Reshaping a minibinder against a DUF7225 domain

The binder covers a largely helical surface of a DUF7225 domain-containing protein from Eubacteriales, where nonpolar side chains sit among acidic and basic ones. The binder itself is a 77-residue helical miniprotein. All the complexes here are computer models, and the binding outcomes are predicted from them rather than measured.

Target sequence: MLRKTILEQVEETFADCKIGTLLSRREIIEAVHLRHNTNRSSIIPSGYCYNITNQGKQQSQGMDQFYIFEYISRNTYKYLGKHFPYSGAVYHKPKGSQNEYLVGFWKNGVFEPKSE

Starting binder: QEEIIRSEQNAEEFFSQLAGLVEIAIKELKRGKAENKEEKRKKILKNIKKFLDKNDSHHFLDRIVLEAVEKVIEKNQ

Computed backbone of the complex, before any changes:
Amino acid sequence: MLRKTILEQVEETFADCKIGTLLSRREIIEAVHLRHNTNRSSIIPSGYCYNITNQGKQQSQGMDQFYIFEYISRNTYKYLGKHFPYSGAVYHKPKGSQNEYLVGFWKNGVFEPKSE
Amino acid sequence: QEEIIRSEQNAEEFFSQLAGLVEIAIKELKRGKAENKEEKRKKILKNIKKFLDKNDSHHFLDRIVLEAVEKVIEKNQ
């Protein structure tokens, strides 16, 4: 009945993908498009990564349901799946800036924001 | 890093070539007689499977591509 969200479509598309698989940006977009017929421009892989933020917001435990990949570079993502016990830094890079801003760390699936 | 760059270039070529095959398939579906539908379907899928066997190094994409092509065939029959 209800239309699936893009997150749900991405999750379903990669359900059989082996954890750790490296995928190009193009592969992610095309796979979701081919499976779900969703407009390619609506599929933004960087918005579903554990280690990068779109809005400068810190990651939180309640928001971990939005994450599926690890960002490696603009064109390369590692599939981890939802609820992965991720460890690593989380960065925000403002558009057009060469600087990245640390916002916090995942430690075995628990997010700890940077102290202020 | 070189391996990542080659993988992206391969993905671009892969999907460009796949799009060309699908375009050809759609044209064939629209030109032929209705009584040849199953023969055309089998040929299209055979050609796509050959393409996947040669070009899909992950094999992750095989099922997704074949399912999408089946939908295209069904939509154009």

Each variant is built on and compared with the baseline, meaning the best design so far. Replacements are always in the binder.

The first variant is F60E, in helix 3, where the phenylalanine rests against target F14 and C17. If F60E is introduced, binding is predicted to weaken sharply. No reliable bound arrangement emerges, probably because a charged carboxylate is a poor partner for that nonpolar patch.

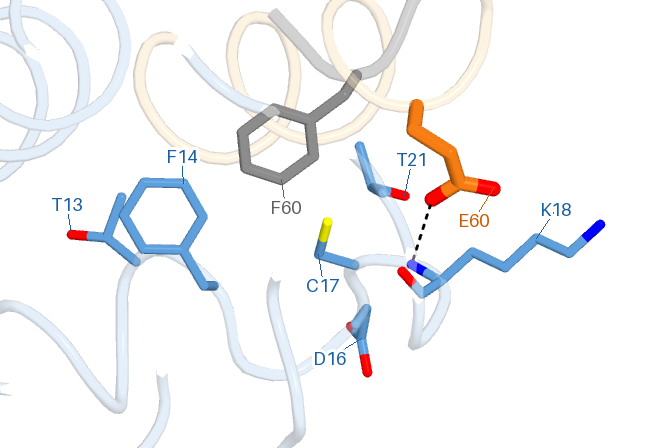
F60E beside target F14, D16 and C17, with the old side chain gray, the new one orange and target residues blue. The close-ups each come from a single predicted structure, whose polar contacts are dashed; a bond that most other predictions lack is treated as absent in the text.

E8Y+A68P changes a helix 1 glutamate touching target N75 and a helix 3 alanine touching target L34. If the binder takes on this pair, its predicted engagement is severely impaired. The model cannot place the binder with confidence. Proline lacks the backbone NH that a helix needs, making it a natural suspect, but the tyrosine may also contribute.

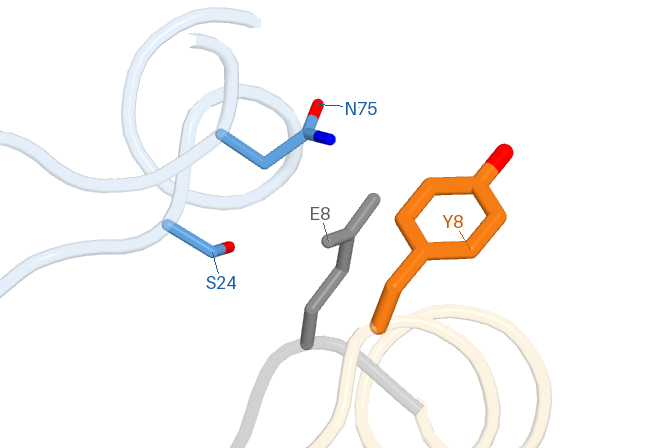
E8Y near target S24 and N75, with the variant laid onto the earlier pose.

E12Q+I64Q replaces helix 1's salt bridge partner for target R26 and a helix 3 isoleucine lying against target A31. Carrying both, the design is predicted to bind much more weakly than the baseline. Its position becomes uncertain. Glutamine removes a charge at one site and adds polarity to a nonpolar contact at the other, and either could be costly.

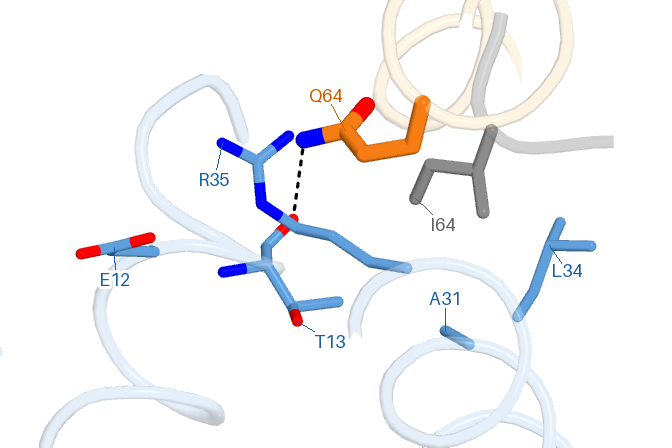
I64Q with target T13, A31, L34 and R35.

F60L swaps the ring that meets target F14 and C17 for a smaller hydrophobic group. Upon F60L, the complex is expected to form less readily, and there is no dependable pose to inspect. The loss is milder than with glutamate, suggesting that nonpolar character helps but that the ring's size or flat shape matters too.

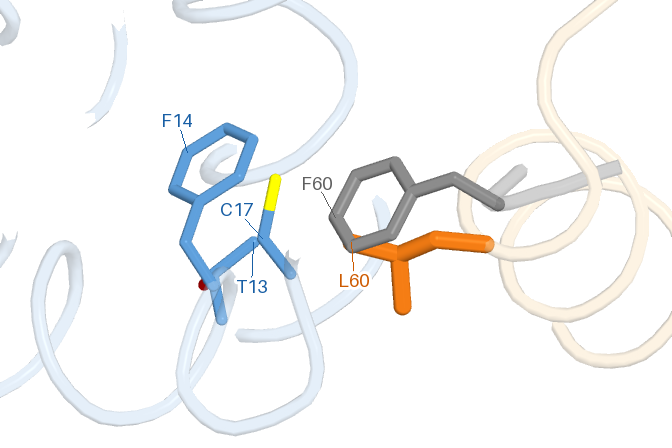
F60L beside target T13, F14 and C17.

D56P alters a loop residue ahead of helix 3 that has no lasting contact with the target. If it is introduced, predicted binding weakens. The proline makes no steady contact either, although nearby binder H58 gains packing against target E27. The contacts don't explain the loss; perhaps proline restricts the loop unfavorably.

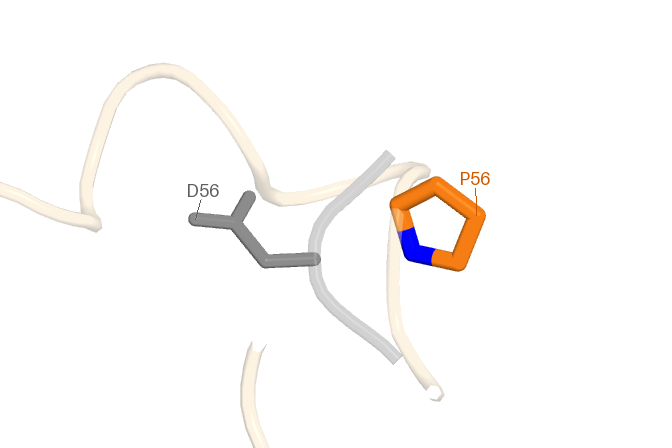
D56P, with no target residue close enough to draw.

F15L+I64W shrinks the helix 1 side chain lying across target R26, E27 and E30, and enlarges the one against target A31. With these replacements, modelled engagement is badly impaired. No convincing complex results. Leucine may cover too little surface, tryptophan may crowd the target helix, or both.

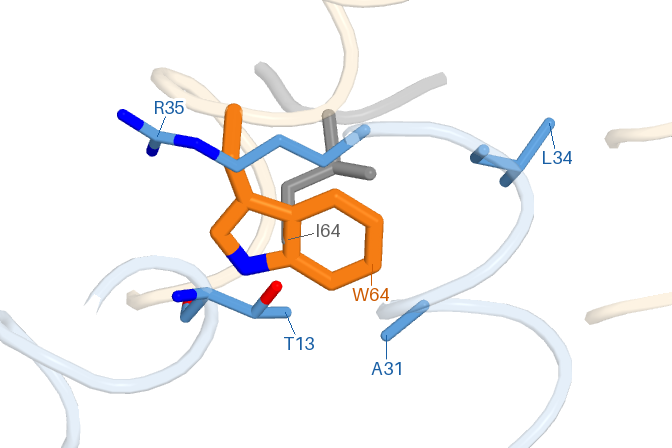
I64W among target T13, A31, L34 and R35.

L61E changes a helix 3 leucine that only grazes target E27 and A31. Carrying it, the design is expected to be a far weaker binder than the baseline. Its placement is unresolved, but an acid so near target E27 would plausibly be repelled. Even a lightly contacting position can have demanding neighbors.

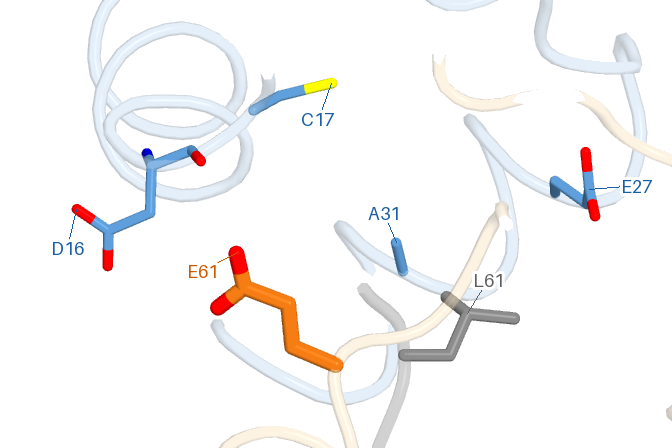
L61E near target D16, C17, E27 and A31, with the variant overlaid on the earlier pose.

F15W enlarges the helix 1 ring that contacts target R26, E27 and E30. Upon F15W, the complex is predicted to form much more readily. The tryptophan keeps R26 and E30 and trades E27 for L34, so the broader indole probably spans the nonpolar stems of the charged residues while reaching a hydrophobic partner. Elsewhere, binder I4 meets target R74, binder E8 forms a salt bridge with that same arginine, and binder F60 adds contact with target D16. F15W is carried forward as the baseline.

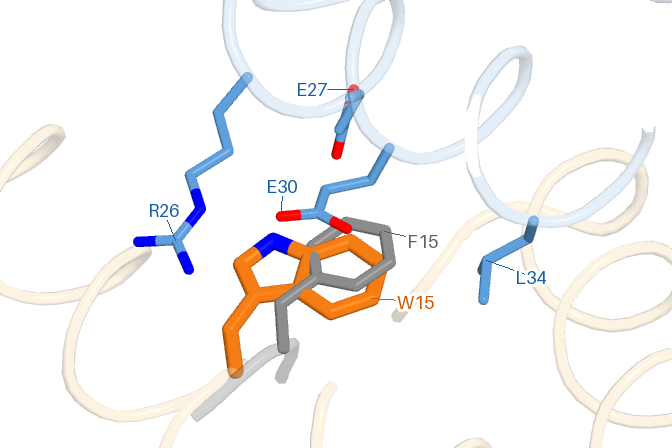
F15W with target R26, E27, E30 and L34.

E67G+V72R changes two helix 3 residues: a glutamate salt-bridged to target R35 and a valine with no persistent target contact. If the pair is introduced, binding is predicted to weaken. G67 hardly reaches R35, while R72 hydrogen-bonds to the backbone of target L34 and lies against R35 and N37. The binder shifts, bringing its W15, V22 and F60 against target E27, L34 and T21, respectively, but losing both R74 contacts and W15's contact with L34. The missing salt bridge, glycine's flexibility or the shift could be responsible.

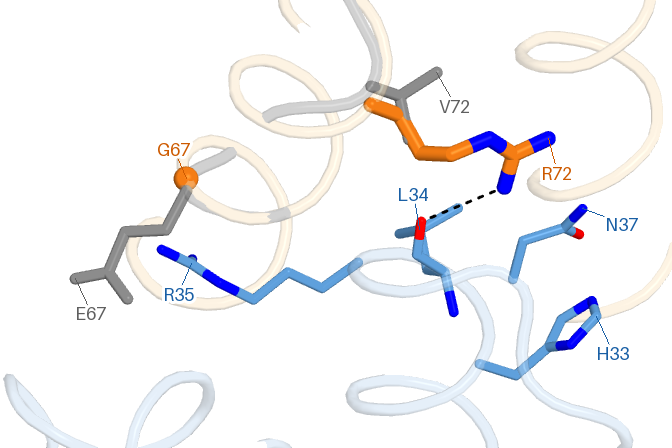
E67G+V72R near target L34, R35 and N37, with the old binder laid onto the new pose.

E12A+V72R combines that arginine with trimming binder E12, which in this baseline only brushes target R26. If the binder takes on both, its engagement is expected to suffer. A12 remains marginal, and R72 hydrogen-bonds to target N37 and the L34 backbone. The pose moves, again giving up the R74 contacts and W15's reach to L34. Binder E8 now pairs with target R26, W15 meets target E27, and L18 meets target L34, apparently without making up the difference.

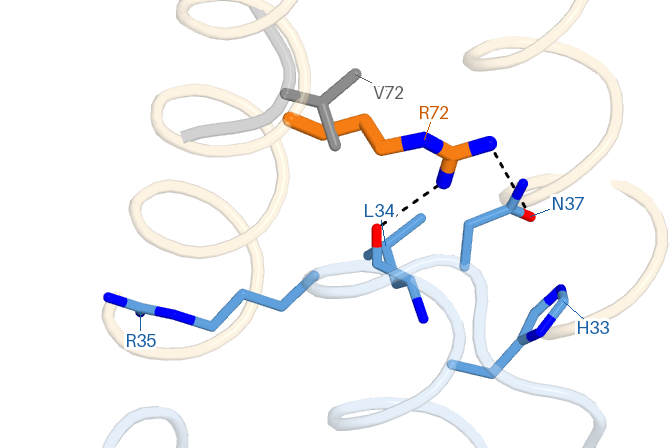
V72R beside target H33, L34, R35 and N37, with the old binder overlaid on the new pose.

R63F+E67M removes two charges from helix 3. Binder R63 holds target D16 through a salt bridge and a hydrogen bond to its backbone, though it sits near the like-charged target R35, the partner of binder E67. Carrying this pair, the design is predicted to bind far more weakly than the baseline. It finds no well-defined pose. Any relief of repulsion seems outweighed by the lost polar pairings.

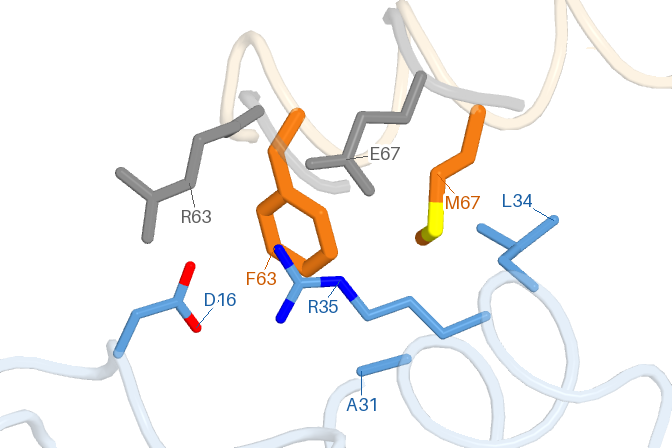
R63F+E67M near target D16, A31, L34 and R35, with the variant placed on the earlier pose.

R63H+K71Q replaces the same partner of target D16, plus a helix 3 lysine that skims target L34 and R35. Upon these replacements, the modelled complex forms much less readily, with no trustworthy geometry. Histidine is shorter than arginine and mostly neutral, so it may fail to hold D16, though K71Q could share the blame.

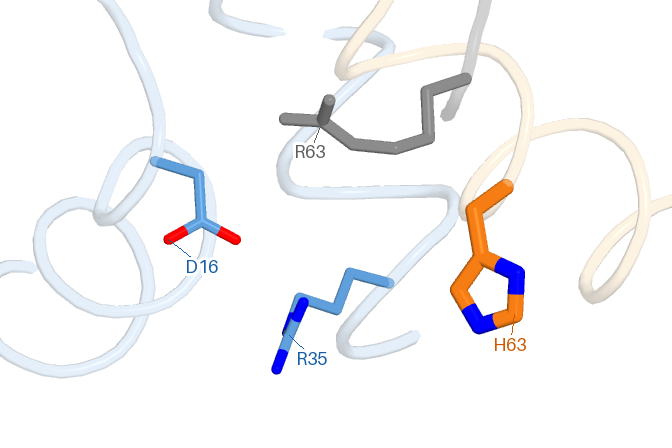
R63H with target D16 and R35.

V72R alone changes just the helix 3 valine that lacks a steady target partner. If it is introduced, predicted binding weakens. The arginine again hydrogen-bonds to target N37 and the L34 backbone, but the pose shifts and binder H58 loses its hydrogen bond to target E27. New bonds at the edge may not repay a disturbance to the rest of the interface.

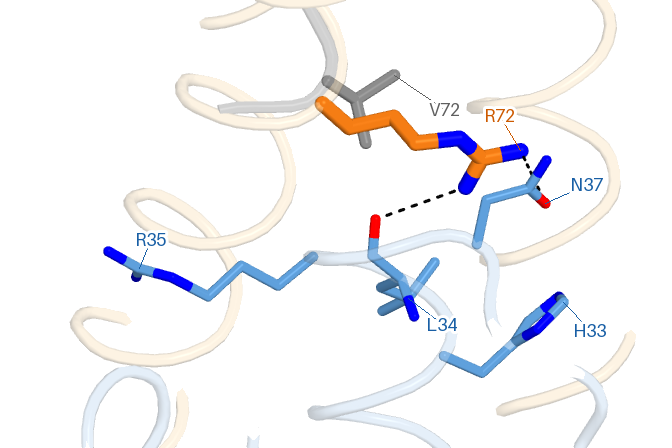
V72R near target L34, R35 and N37, with the old binder superimposed on the new pose.

L61I+I64M exchanges two aliphatic side chains in helix 3. In this baseline, the leucine rests against target E27 and the isoleucine against target A31, L34 and R35. If the binder takes on both replacements, its engagement is expected to be greatly impaired. The model settles on no reliable placement. Both new residues are still hydrophobic, which suggests that side-chain shape matters along this target helix, though the effects of the two cannot be separated.

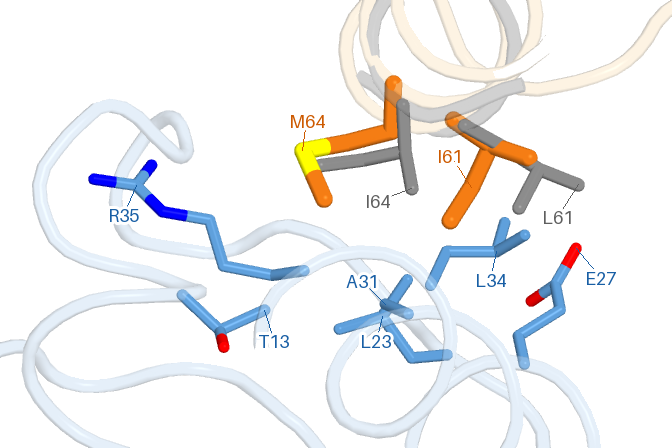
L61I+I64M with target E27, A31, L34 and R35.

K71F puts a ring in place of the lysine that lightly touches target L34 and R35. Carrying it, the design is predicted to be a far weaker binder than the baseline. No clear docking remains, and the lysine's slight contacts don't explain why. A rigid, bulky group may fit this edge less well than a flexible, charged one.

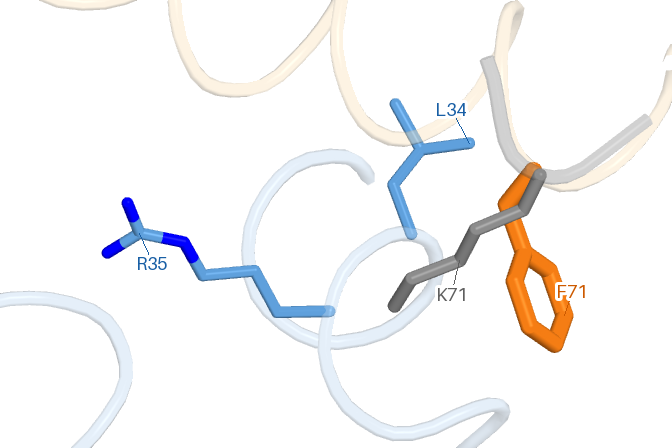
K71F beside target L34 and R35, with the variant laid onto the earlier pose.

I48V+V72R changes residues in helices 2 and 3, neither in steady contact with the target. Upon these replacements, the complex is predicted to form more readily, and both are kept. Neither new side chain consistently touches the target. Instead, binder I5 settles against target L22, L23 and S24, while binder I4 leaves target R74. Since V72R alone fares worse, I48V makes the difference in this background, perhaps by adjusting how the helices fit together. Whether it would help without V72R is untested.

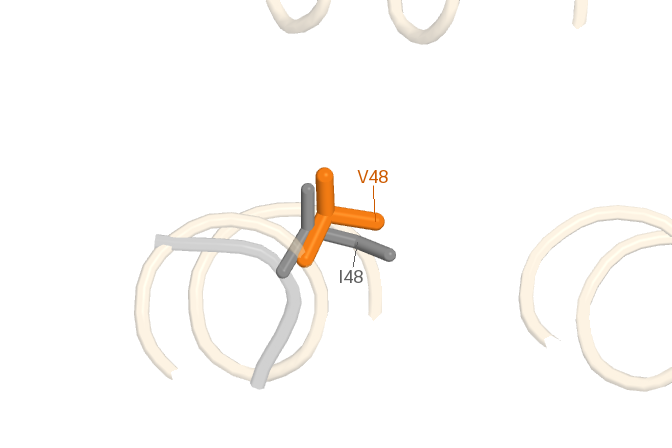
I48V, with no target residue near enough to show.

The best design overall is F15W+I48V+V72R, predicted to bind far better than the start, with a confidently modelled interface.

Final binder: QEEIIRSEQNAEEFWSQLAGLVEIAIKELKRGKAENKEEKRKKILKNVKKFLDKNDSHHFLDRIVLEAVEKRIEKNQ

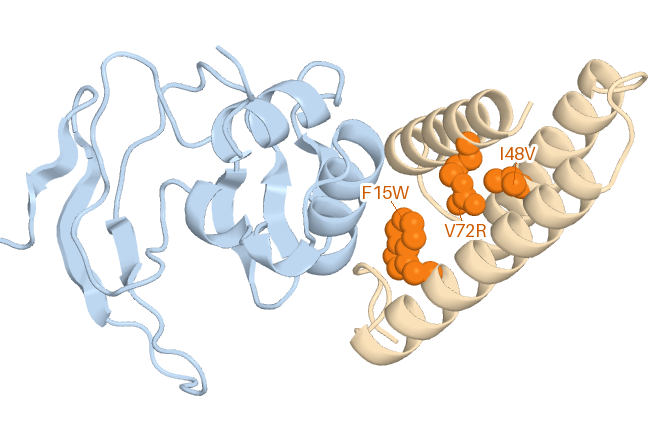
The whole final complex, with the target pale blue, the binder pale orange and the side chains of F15W+I48V+V72R as orange spheres.

The predictions favor two aromatic anchors on the binder: tryptophan at 15, across target R26, E30 and L34, and phenylalanine at 60, against target F14, D16 and C17. Binder L61, I64 and A68 supply aliphatic contacts along the target helix from E27 to R35. Complementary charges surround them, pairing binder E8, E12, R63 and E67 with target R74, R26, D16 and R35, respectively, while binder H58 hydrogen-bonds to target E27. The case for keeping those charges, I64 and A68 is less direct, since they are only ever replaced in pairs.

The predictions disfavor acids at 60 or 61, leucine at 60, proline at 56 and phenylalanine at 71. Arginine at 72 is favored only alongside valine at 48; wherever it reaches target N37 and the pose shifts, predicted binding falls.